Engineer: The target is an excisionase-family DNA binding domain: MDEKLLYRVSDVAACLSLSRTKVYELVRSGTLPSVRIGSTRRVRGADLAAYVDSLERVSAEVLAEAVVAR

The starting binder is an antibody Fv: VH: QVQLVQSGGEVKKPGASVKVSCKASGYTSRLQEISWVRQAPGQGLEWMGWIDDSGDFIKYAQKVQGRVSMTIDTHTSTANMELRSLRSDDTAVYYCAKPRPGSGNGFTEGGLDVWGQGTTVTVSS VL: DVVMTQSPLSLPVTLGQPASISCRSSQSLLNSNGNNYLSWFQQRPGQSPRRLIYKASNRDSGVPDRFSGSGSGTDFTLKISRVEAEDVGVYYCMQDLHVPLTFGGGTKVEIK

Modelled complex:
Amino acid sequence: MDEKLLYRVSDVAACLSLSRTKVYELVRSGTLPSVRIGSTRRVRGADLAAYVDSLERVSAEVLAEAVVAR
Amino acid sequence: QVQLVQSGGEVKKPGASVKVSCKASGYTSRLQEISWVRQAPGQGLEWMGWIDDSGDFIKYAQKVQGRVSMTIDTHTSTANMELRSLRSDDTAVYYCAKPRPGSGNGFTEGGLDVWGQGTTVTVSS
Amino acid sequence: DVVMTQSPLSLPVTLGQPASISCRSSQSLLNSNGNNYLSWFQQRPGQSPRRLIYKASNRDSGVPDRFSGSGSGTDFTLKISRVEAEDVGVYYCMQDLHVPLTFGGGTKVEIK
Repeated sequence: MDEKLLYRVSDVAACLSLSRTKVYELVRSGTLPSVRIGSTRRVRGADLAAYVDSLERVSAEVLAEAVVAR
Repeated sequence: QVQLVQSGGEVKKPGASVKVSCKASGYTSRLQEISWVRQAPGQGLEWMGWIDDSGDFIKYAQKVQGRVSMTIDTHTSTANMELRSLRSDDTAVYYCAKPRPGSGNGFTEGGLDVWGQGTTVTVSS
Repeated sequence: DVVMTQSPLSLPVTLGQPASISCRSSQSLLNSNGNNYLSWFQQRPGQSPRRLIYKASNRDSGVPDRFSGSGSGTDFTLKISRVEAEDVGVYYCMQDLHVPLTFGGGTKVEIK
């Protein structure tokens, strides 16, 4: 990730390859923590990295099981 | 502690527009998100859209897409919803509603825990 | 869109007896953080909706403890342990994990 201290919502959407709507769902649910400067919303770089680190990997074993289950 | 107070009811003709206001009051009345929900007579609740205070997150329900505009003014703690090209099936009570702020910088326990009193909009042909 | 299906649509109940309302979603409401984003609302005649339960099972402040929510994933239940006269109204479930936010069709609770 680029080493910004604070990310704009549009930056987060681009970094994660997600829609703005999906980023808002994550922020609204508290899954991705955010901060405010007045009415301006930002995401701390550390929190963005922690969110990515929290994601579970899809293993080749899980994918193989899904194909067999067809 | 937080109340949402809406503008008064309106009677409109088909083709007109209506603007419903929603003002937060109370000690911690910082508006960060507003949803608009309507209820036609004798019907259930229908979500119309939401907006946040940053202006980055605006989403309208597909049924009203193109006819609706929503704003939040954080200085006055006032949200507005405008619905254009009114039809008789837009007759409803219109509610503003918001989630309660969570801990920290302010979001969000989820749900719509604070509701305005409702604004009746009647569209008569 | 996530479809929210409530049952029953009408629930006549005797004062002091329990009532149970079901809500089923077409998609899971269980988020990766372990929370279910399902709320229950009460709408008394002529009033705005009032939230009773958030995140499937948490009662809002000031909500009587005779109201309880349970369930996870796609199946949720609101229970009233002993119905009182002031419990008359329409009850709605709502999900706010997925956009657009969607409501169930409502369950009308009335005293028979």

What does the site look like?

Analyst: Numbering is sequential along each chain, with H: marking heavy-chain residues, L: light-chain residues and no prefix the target's. Structures and binding effects all come from computational prediction, not measurement.

A target helix presents Y24, E25, R28 and S29, beside strands carrying R36 and R41. H:W50 and H:F57 lie against Y24. Acidic residues meet the arginines: H:E33 and L:D96 pair with R28, H:D52 with R41, and H:D53 with R36. This design is our initial template, the best so far, on which each candidate is built.

Engineer: What happens with H:F57V and L:D96W?

Analyst: The candidate ranks worse. In the template, H:F57 in CDR-H2 covers V9 and Y24, while L:D96 in CDR-L3 forms a salt bridge with R28. Valine has less reach and tryptophan has no charge, so either could matter, but the new pose is too uncertain to tell.

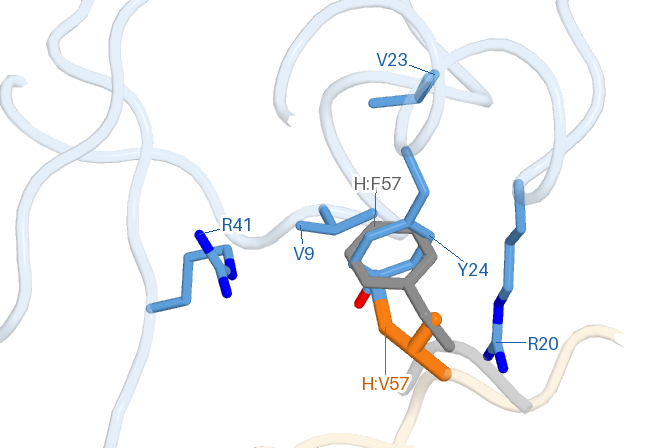
H:F57V near V9, R20 and Y24, with the old side chain gray, the new one orange and target residues blue. Here and below, any dashes link polar atoms that lie close in one sampled model; the discussion ignores those that don't recur across predictions.

Engineer: And H:F57L with L:V99P?

Analyst: Predicted affinity is lower, again without a reliable pose. Leucine lacks the flat ring that lies against Y24. L:V99 in CDR-L3 touches T21 and hydrogen-bonds to E25 through its backbone, which proline, having no amide hydrogen, may prevent.

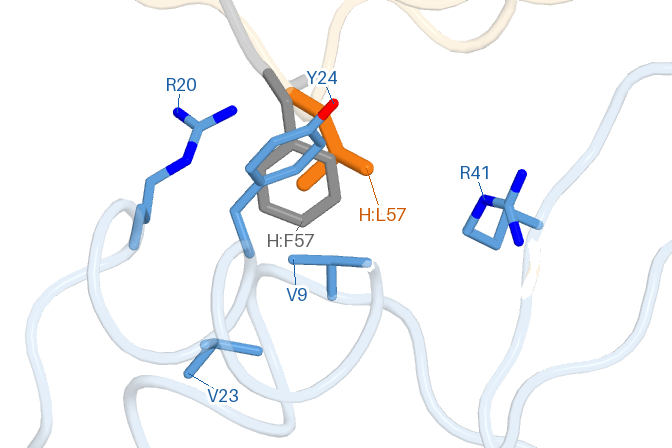
H:F57L beside V9, R20 and Y24.

Engineer: What about H:N105Y and L:Y37F?

Analyst: They are expected to enhance affinity, and both enter the template. H:Y105 in CDR-H3 only grazes S34, as asparagine does, and now also R44. L:F37 in CDR-L1 loses the hydrogen bond to the S29 backbone but keeps its ring against that residue, while L:N33 gains a bond to the G30 backbone. The hydroxyl seems dispensable, though neither substitution can be credited alone.

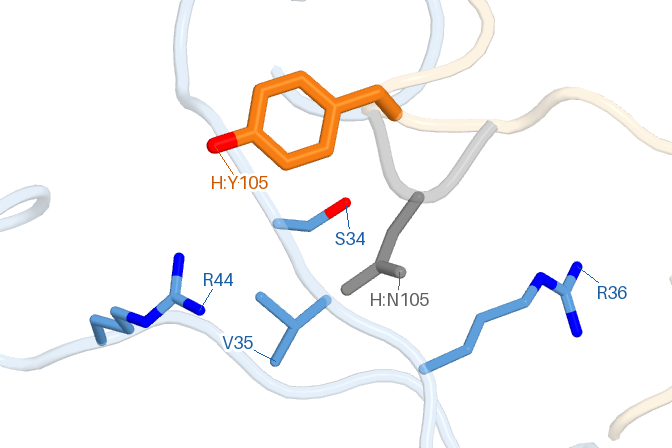
H:N105Y near S34, R36 and R44.

Engineer: How do H:D53N, H:G106V, H:T108S and L:D96N fare?

Analyst: Far worse, and the binder cannot be placed with confidence. The asparagines remove the charges that pair with R36 and R28, a plausible cost on such a basic surface. H:G106 and H:T108 only skim the target, though replacing glycine could also strain CDR-H3.

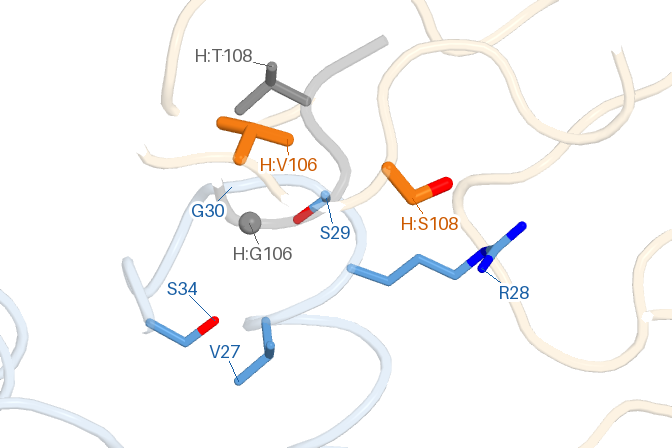
H:G106V and H:T108S near R28, S29, G30 and S34.

Engineer: Take H:E109Q, H:G110Y, L:F37M and L:H98K.

Analyst: That combination ranks worse, with no dependable pose. The two CDR-H3 positions have no lasting target contact in the template. Methionine removes the ring against S29, and lysine replaces a histidine that brushes E25. The added positive charge may suit this basic target poorly.

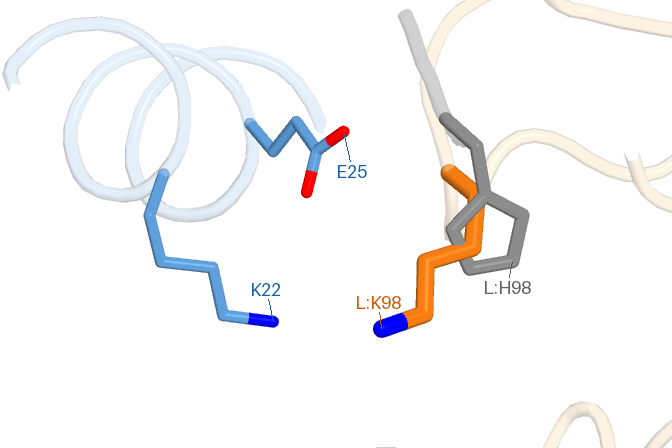
L:H98K near K22 and E25.

Engineer: What do H:E33Y and H:W50V do?

Analyst: Predicted affinity is much lower. In the template, H:E33 in CDR-H1 hydrogen-bonds to Y24 and pairs with R28, and H:W50 in CDR-H2 lies against both. No trustworthy pose emerges, but losing the acid and the broad ring together probably undermines the center of the interface.

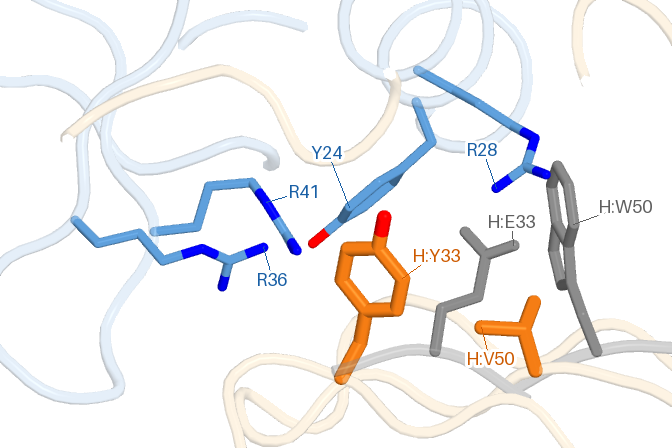
H:E33Y and H:W50V near Y24, R28 and R41.

Engineer: And H:G55L with L:H98Y?

Analyst: This candidate ranks better and becomes the template. Where glycine makes no stable contact, H:L55 in CDR-H2 nestles among V9, Y24, V27 and R41, apparently filling a largely hydrophobic patch. L:Y98 rests against E25 more fully than histidine. H:W50 and H:D52 gain hydrogen bonds to Y24, while H:E33 loses its own and H:D53 loses its salt bridge with R36. The gain belongs to the pair.

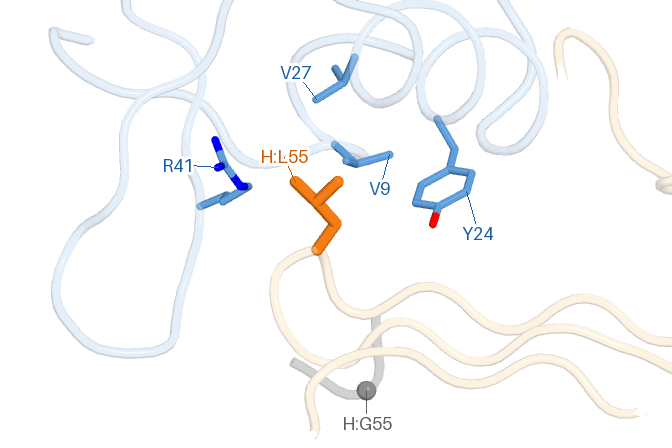
H:G55L among V9, Y24, V27 and R41, with the old binder laid onto the new pose.

Engineer: What about H:L55D, H:G110Y, L:F37M and L:Y98K?

Analyst: They are expected to reduce affinity. H:D55 hydrogen-bonds to Y24 but gives up leucine's nonpolar contacts, and L:K98 ends up near the like-charged K22. H:Y110 and L:M37 both touch S29. The pose shifts, and H:W50 and H:D52 lose their bonds to Y24. Lost burial and charge repulsion are both plausible causes.

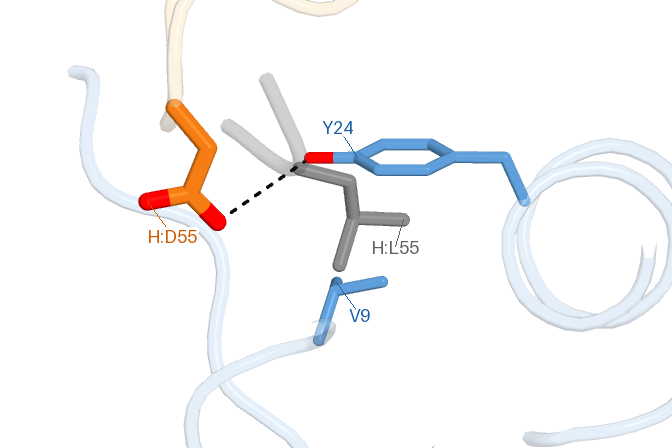
H:L55D near V9 and Y24, with the old binder laid onto the new pose.

Engineer: What does H:R30E do by itself?

Analyst: Predicted affinity is essentially unchanged, so the template stays. Neither side chain holds a contact from this CDR-H1 position. Negative charge near a basic target evidently offers little without a partner.

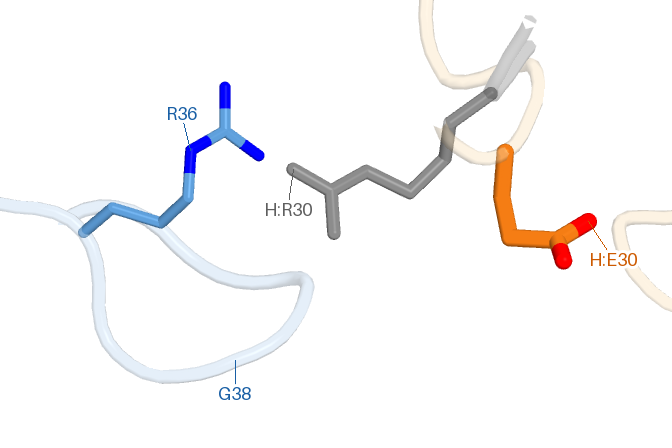
H:R30E near R36 and G38.

Engineer: How about H:D56E, H:P101Y, H:T108Y and L:N31S?

Analyst: Predicted affinity is higher, and all four are carried forward. In CDR-H2, H:E56 exchanges a backbone bond to R20 for salt bridges with R8 and R42, perhaps through its longer reach. In CDR-H3, H:Y108 settles against R28, as aromatic rings often do with arginine, while H:Y101 just brushes R28 and R41.

There are losses too: L:S31 drops asparagine's bonds to S29 and T31, and L:D96 loses its salt bridge with R28. However, L:S32 picks up T31, and H:E33 regains Y24. The individual contributions cannot be separated.

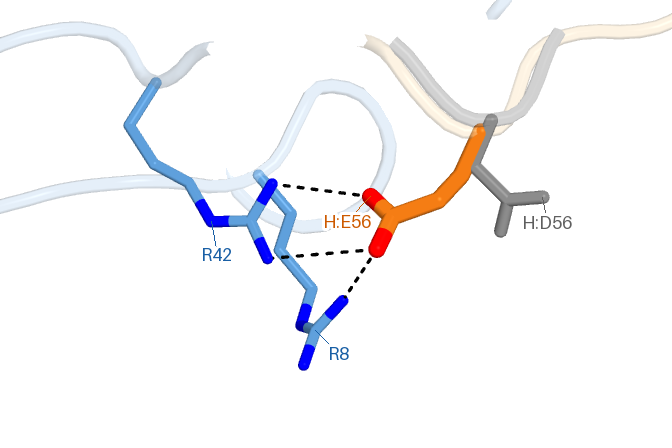
H:D56E beside R8 and R42.

Engineer: And H:T28S with L:D60A?

Analyst: The pair ranks worse. Neither position, in CDR-H1 and CDR-L2 respectively, holds a target contact before or after. H:Q32 loses its hold on S39 while H:R30 moves against it, but the contacts offer no clear explanation.

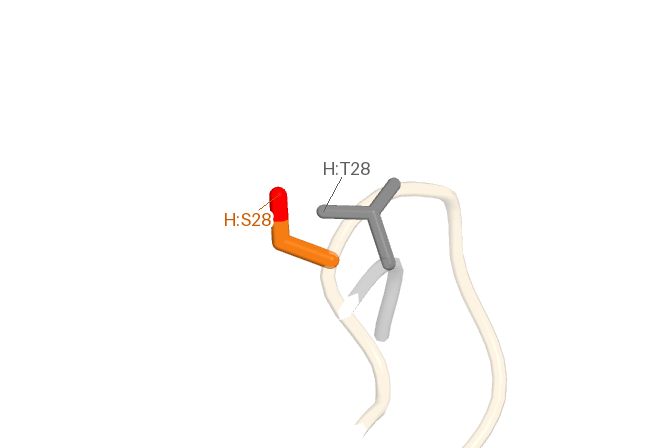
H:T28S, with no target residue close enough to draw.

Engineer: What happens with L:P100S alone?

Analyst: It is expected to enhance affinity and joins the template. Neither residue makes a steady target contact, so the effect looks indirect, perhaps a relaxation of CDR-L3. Neighboring L:V99 moves its side chain from T21 and E25 onto Y24, and L:N33 trades its bond to G30 for one to T31.

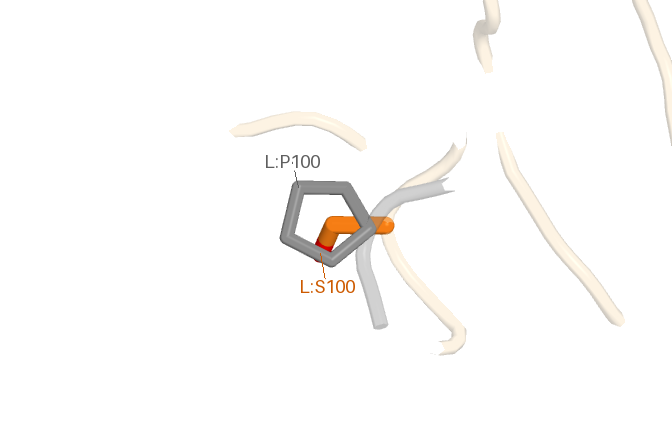
L:P100S, with no target residue close enough to draw.

Engineer: Consider H:D52R, H:Y101F, L:S32Y and L:Y98F.

Analyst: That candidate ranks far worse and has no reliable pose. H:D52 in CDR-H2 normally bonds to Y24 and pairs with R41, so an arginine facing that arginine is the leading suspect. The other substitutions remove hydroxyls near R28 and E25 and add bulk near T31, and may contribute.

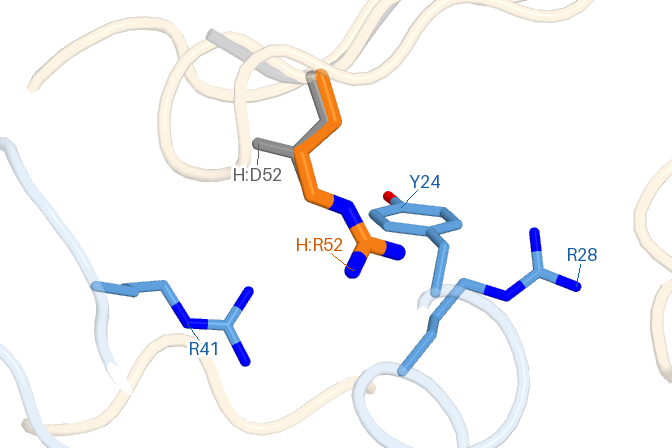
H:D52R near Y24, R28 and R41, with the variant laid onto the earlier design's pose.

Engineer: What about H:Y105N and H:Y108N?

Analyst: Predicted affinity is lower. The template's tyrosines lie against R36 and R28 respectively, and both contacts go. H:N108 bonds to the S29 backbone and L:D96 recovers its salt bridge with R28, but these apparently do not compensate. H:Q32 also lets go of S39.

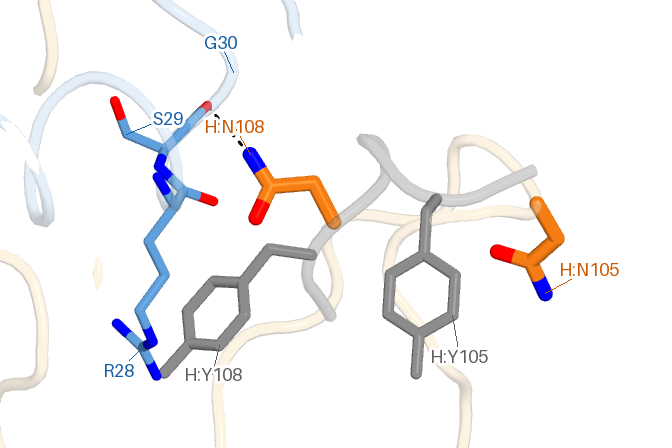
H:Y105N and H:Y108N near R28, S29 and G30, with the old binder laid onto the new pose.

Engineer: And H:E33L, H:F57M, H:Y108Q and L:D96W?

Analyst: They are expected to reduce affinity sharply. H:L33 cannot hydrogen-bond to Y24, and H:Q108 leaves R28. H:M57 keeps Y24 but trades T21 for R20. L:W96 does lie against R28, yet the pose shifts and H:W50 loses both its bond to Y24 and its contact with R28. The combined disruption around those target residues probably explains the drop.

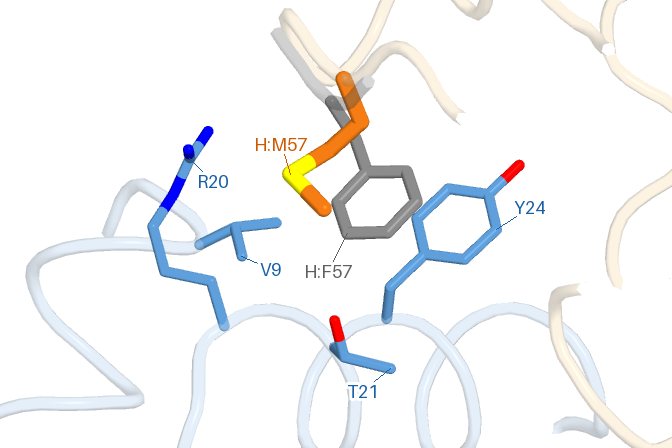
H:F57M near R20, T21 and Y24.

Engineer: How do H:Y105Q and L:N33L compare?

Analyst: They rank about level with the template, which is kept. H:Q105 loses the contact with R36, and L:L33 in CDR-L1 replaces hydrogen bonds to S29 and T31 with nonpolar contact against G30 and T31. Either both positions are tolerant or the effects cancel.

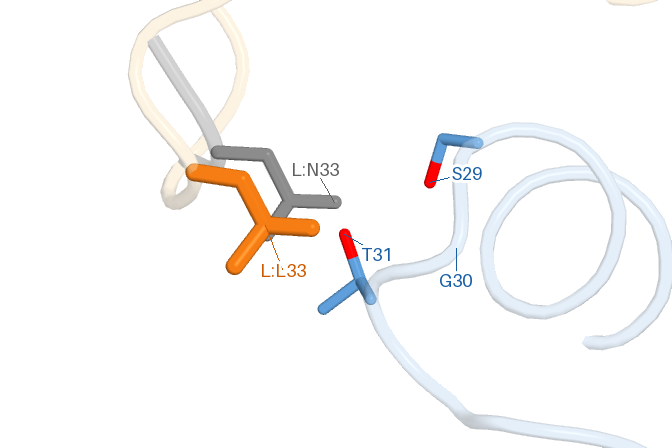
L:N33L beside S29, G30 and T31.

Engineer: What about H:Y105N with H:Y108T?

Analyst: Restoring these starting residues ranks worse. H:N105 leaves R36 and only grazes G30 and R41, while H:T108 loses R28. L:D96 again regains its salt bridge, but H:E33 loses its bond to Y24. Since the candidate with H:Y105Q holds level, the ring at H:108 may matter more, although no candidate isolates it.

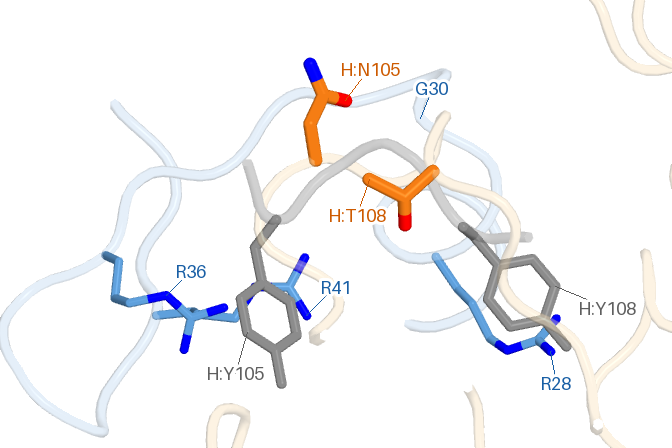
H:Y105N and H:Y108T near R28, R36 and R41.

Engineer: Which design is best overall?

Analyst: The template carrying H:G55L, H:D56E, H:P101Y, H:N105Y, H:T108Y, L:N31S, L:Y37F, L:H98Y and L:P100S. It ranks far better than the start and has a confidently predicted interface.

Its sequence is: VH: QVQLVQSGGEVKKPGASVKVSCKASGYTSRLQEISWVRQAPGQGLEWMGWIDDSLEFIKYAQKVQGRVSMTIDTHTSTANMELRSLRSDDTAVYYCAKPRYGSGYGFYEGGLDVWGQGTTVTVSS VL: DVVMTQSPLSLPVTLGQPASISCRSSQSLLSSNGNNFLSWFQQRPGQSPRRLIYKASNRDSGVPDRFSGSGSGTDFTLKISRVEAEDVGVYYCMQDLYVSLTFGGGTKVEIK

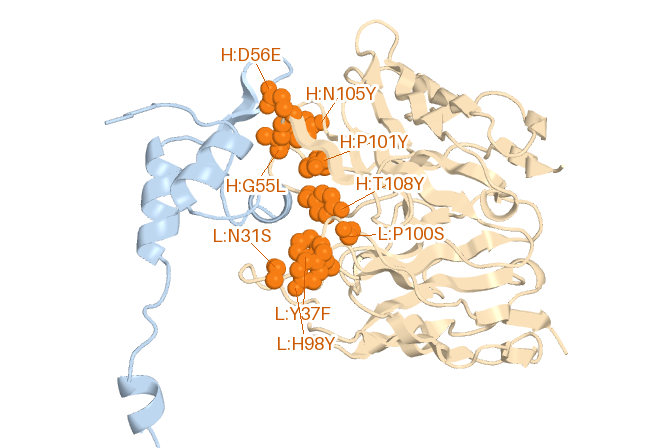
The whole final complex, with the target pale blue, the binder pale orange and side chains that differ from the start as orange spheres.

Engineer: So what does this target want from a binder?

Analyst: The predictions favor surrounding Y24 with hydrogen-bonding partners at H:E33, H:W50 and H:D52, and with nonpolar surface from H:L55, H:F57 and L:V99. They favor acids that reach particular arginines, H:D52 for R41 and H:E56 for R42. Rings suit the helix: H:W50 and H:Y108 against R28, L:Y98 against E25 and L:F37 against S29. Serine is preferred to proline at L:100, while H:30 tolerates either charge tried.

They disfavor candidates that put positive charge at H:52 or L:98, an acid at H:55, or smaller side chains at H:50, H:57 or H:108. Candidates replacing H:E33 or L:D96 also rank worse. Most of these preferences come from grouped substitutions, so they are firmer as a pattern than at any single position.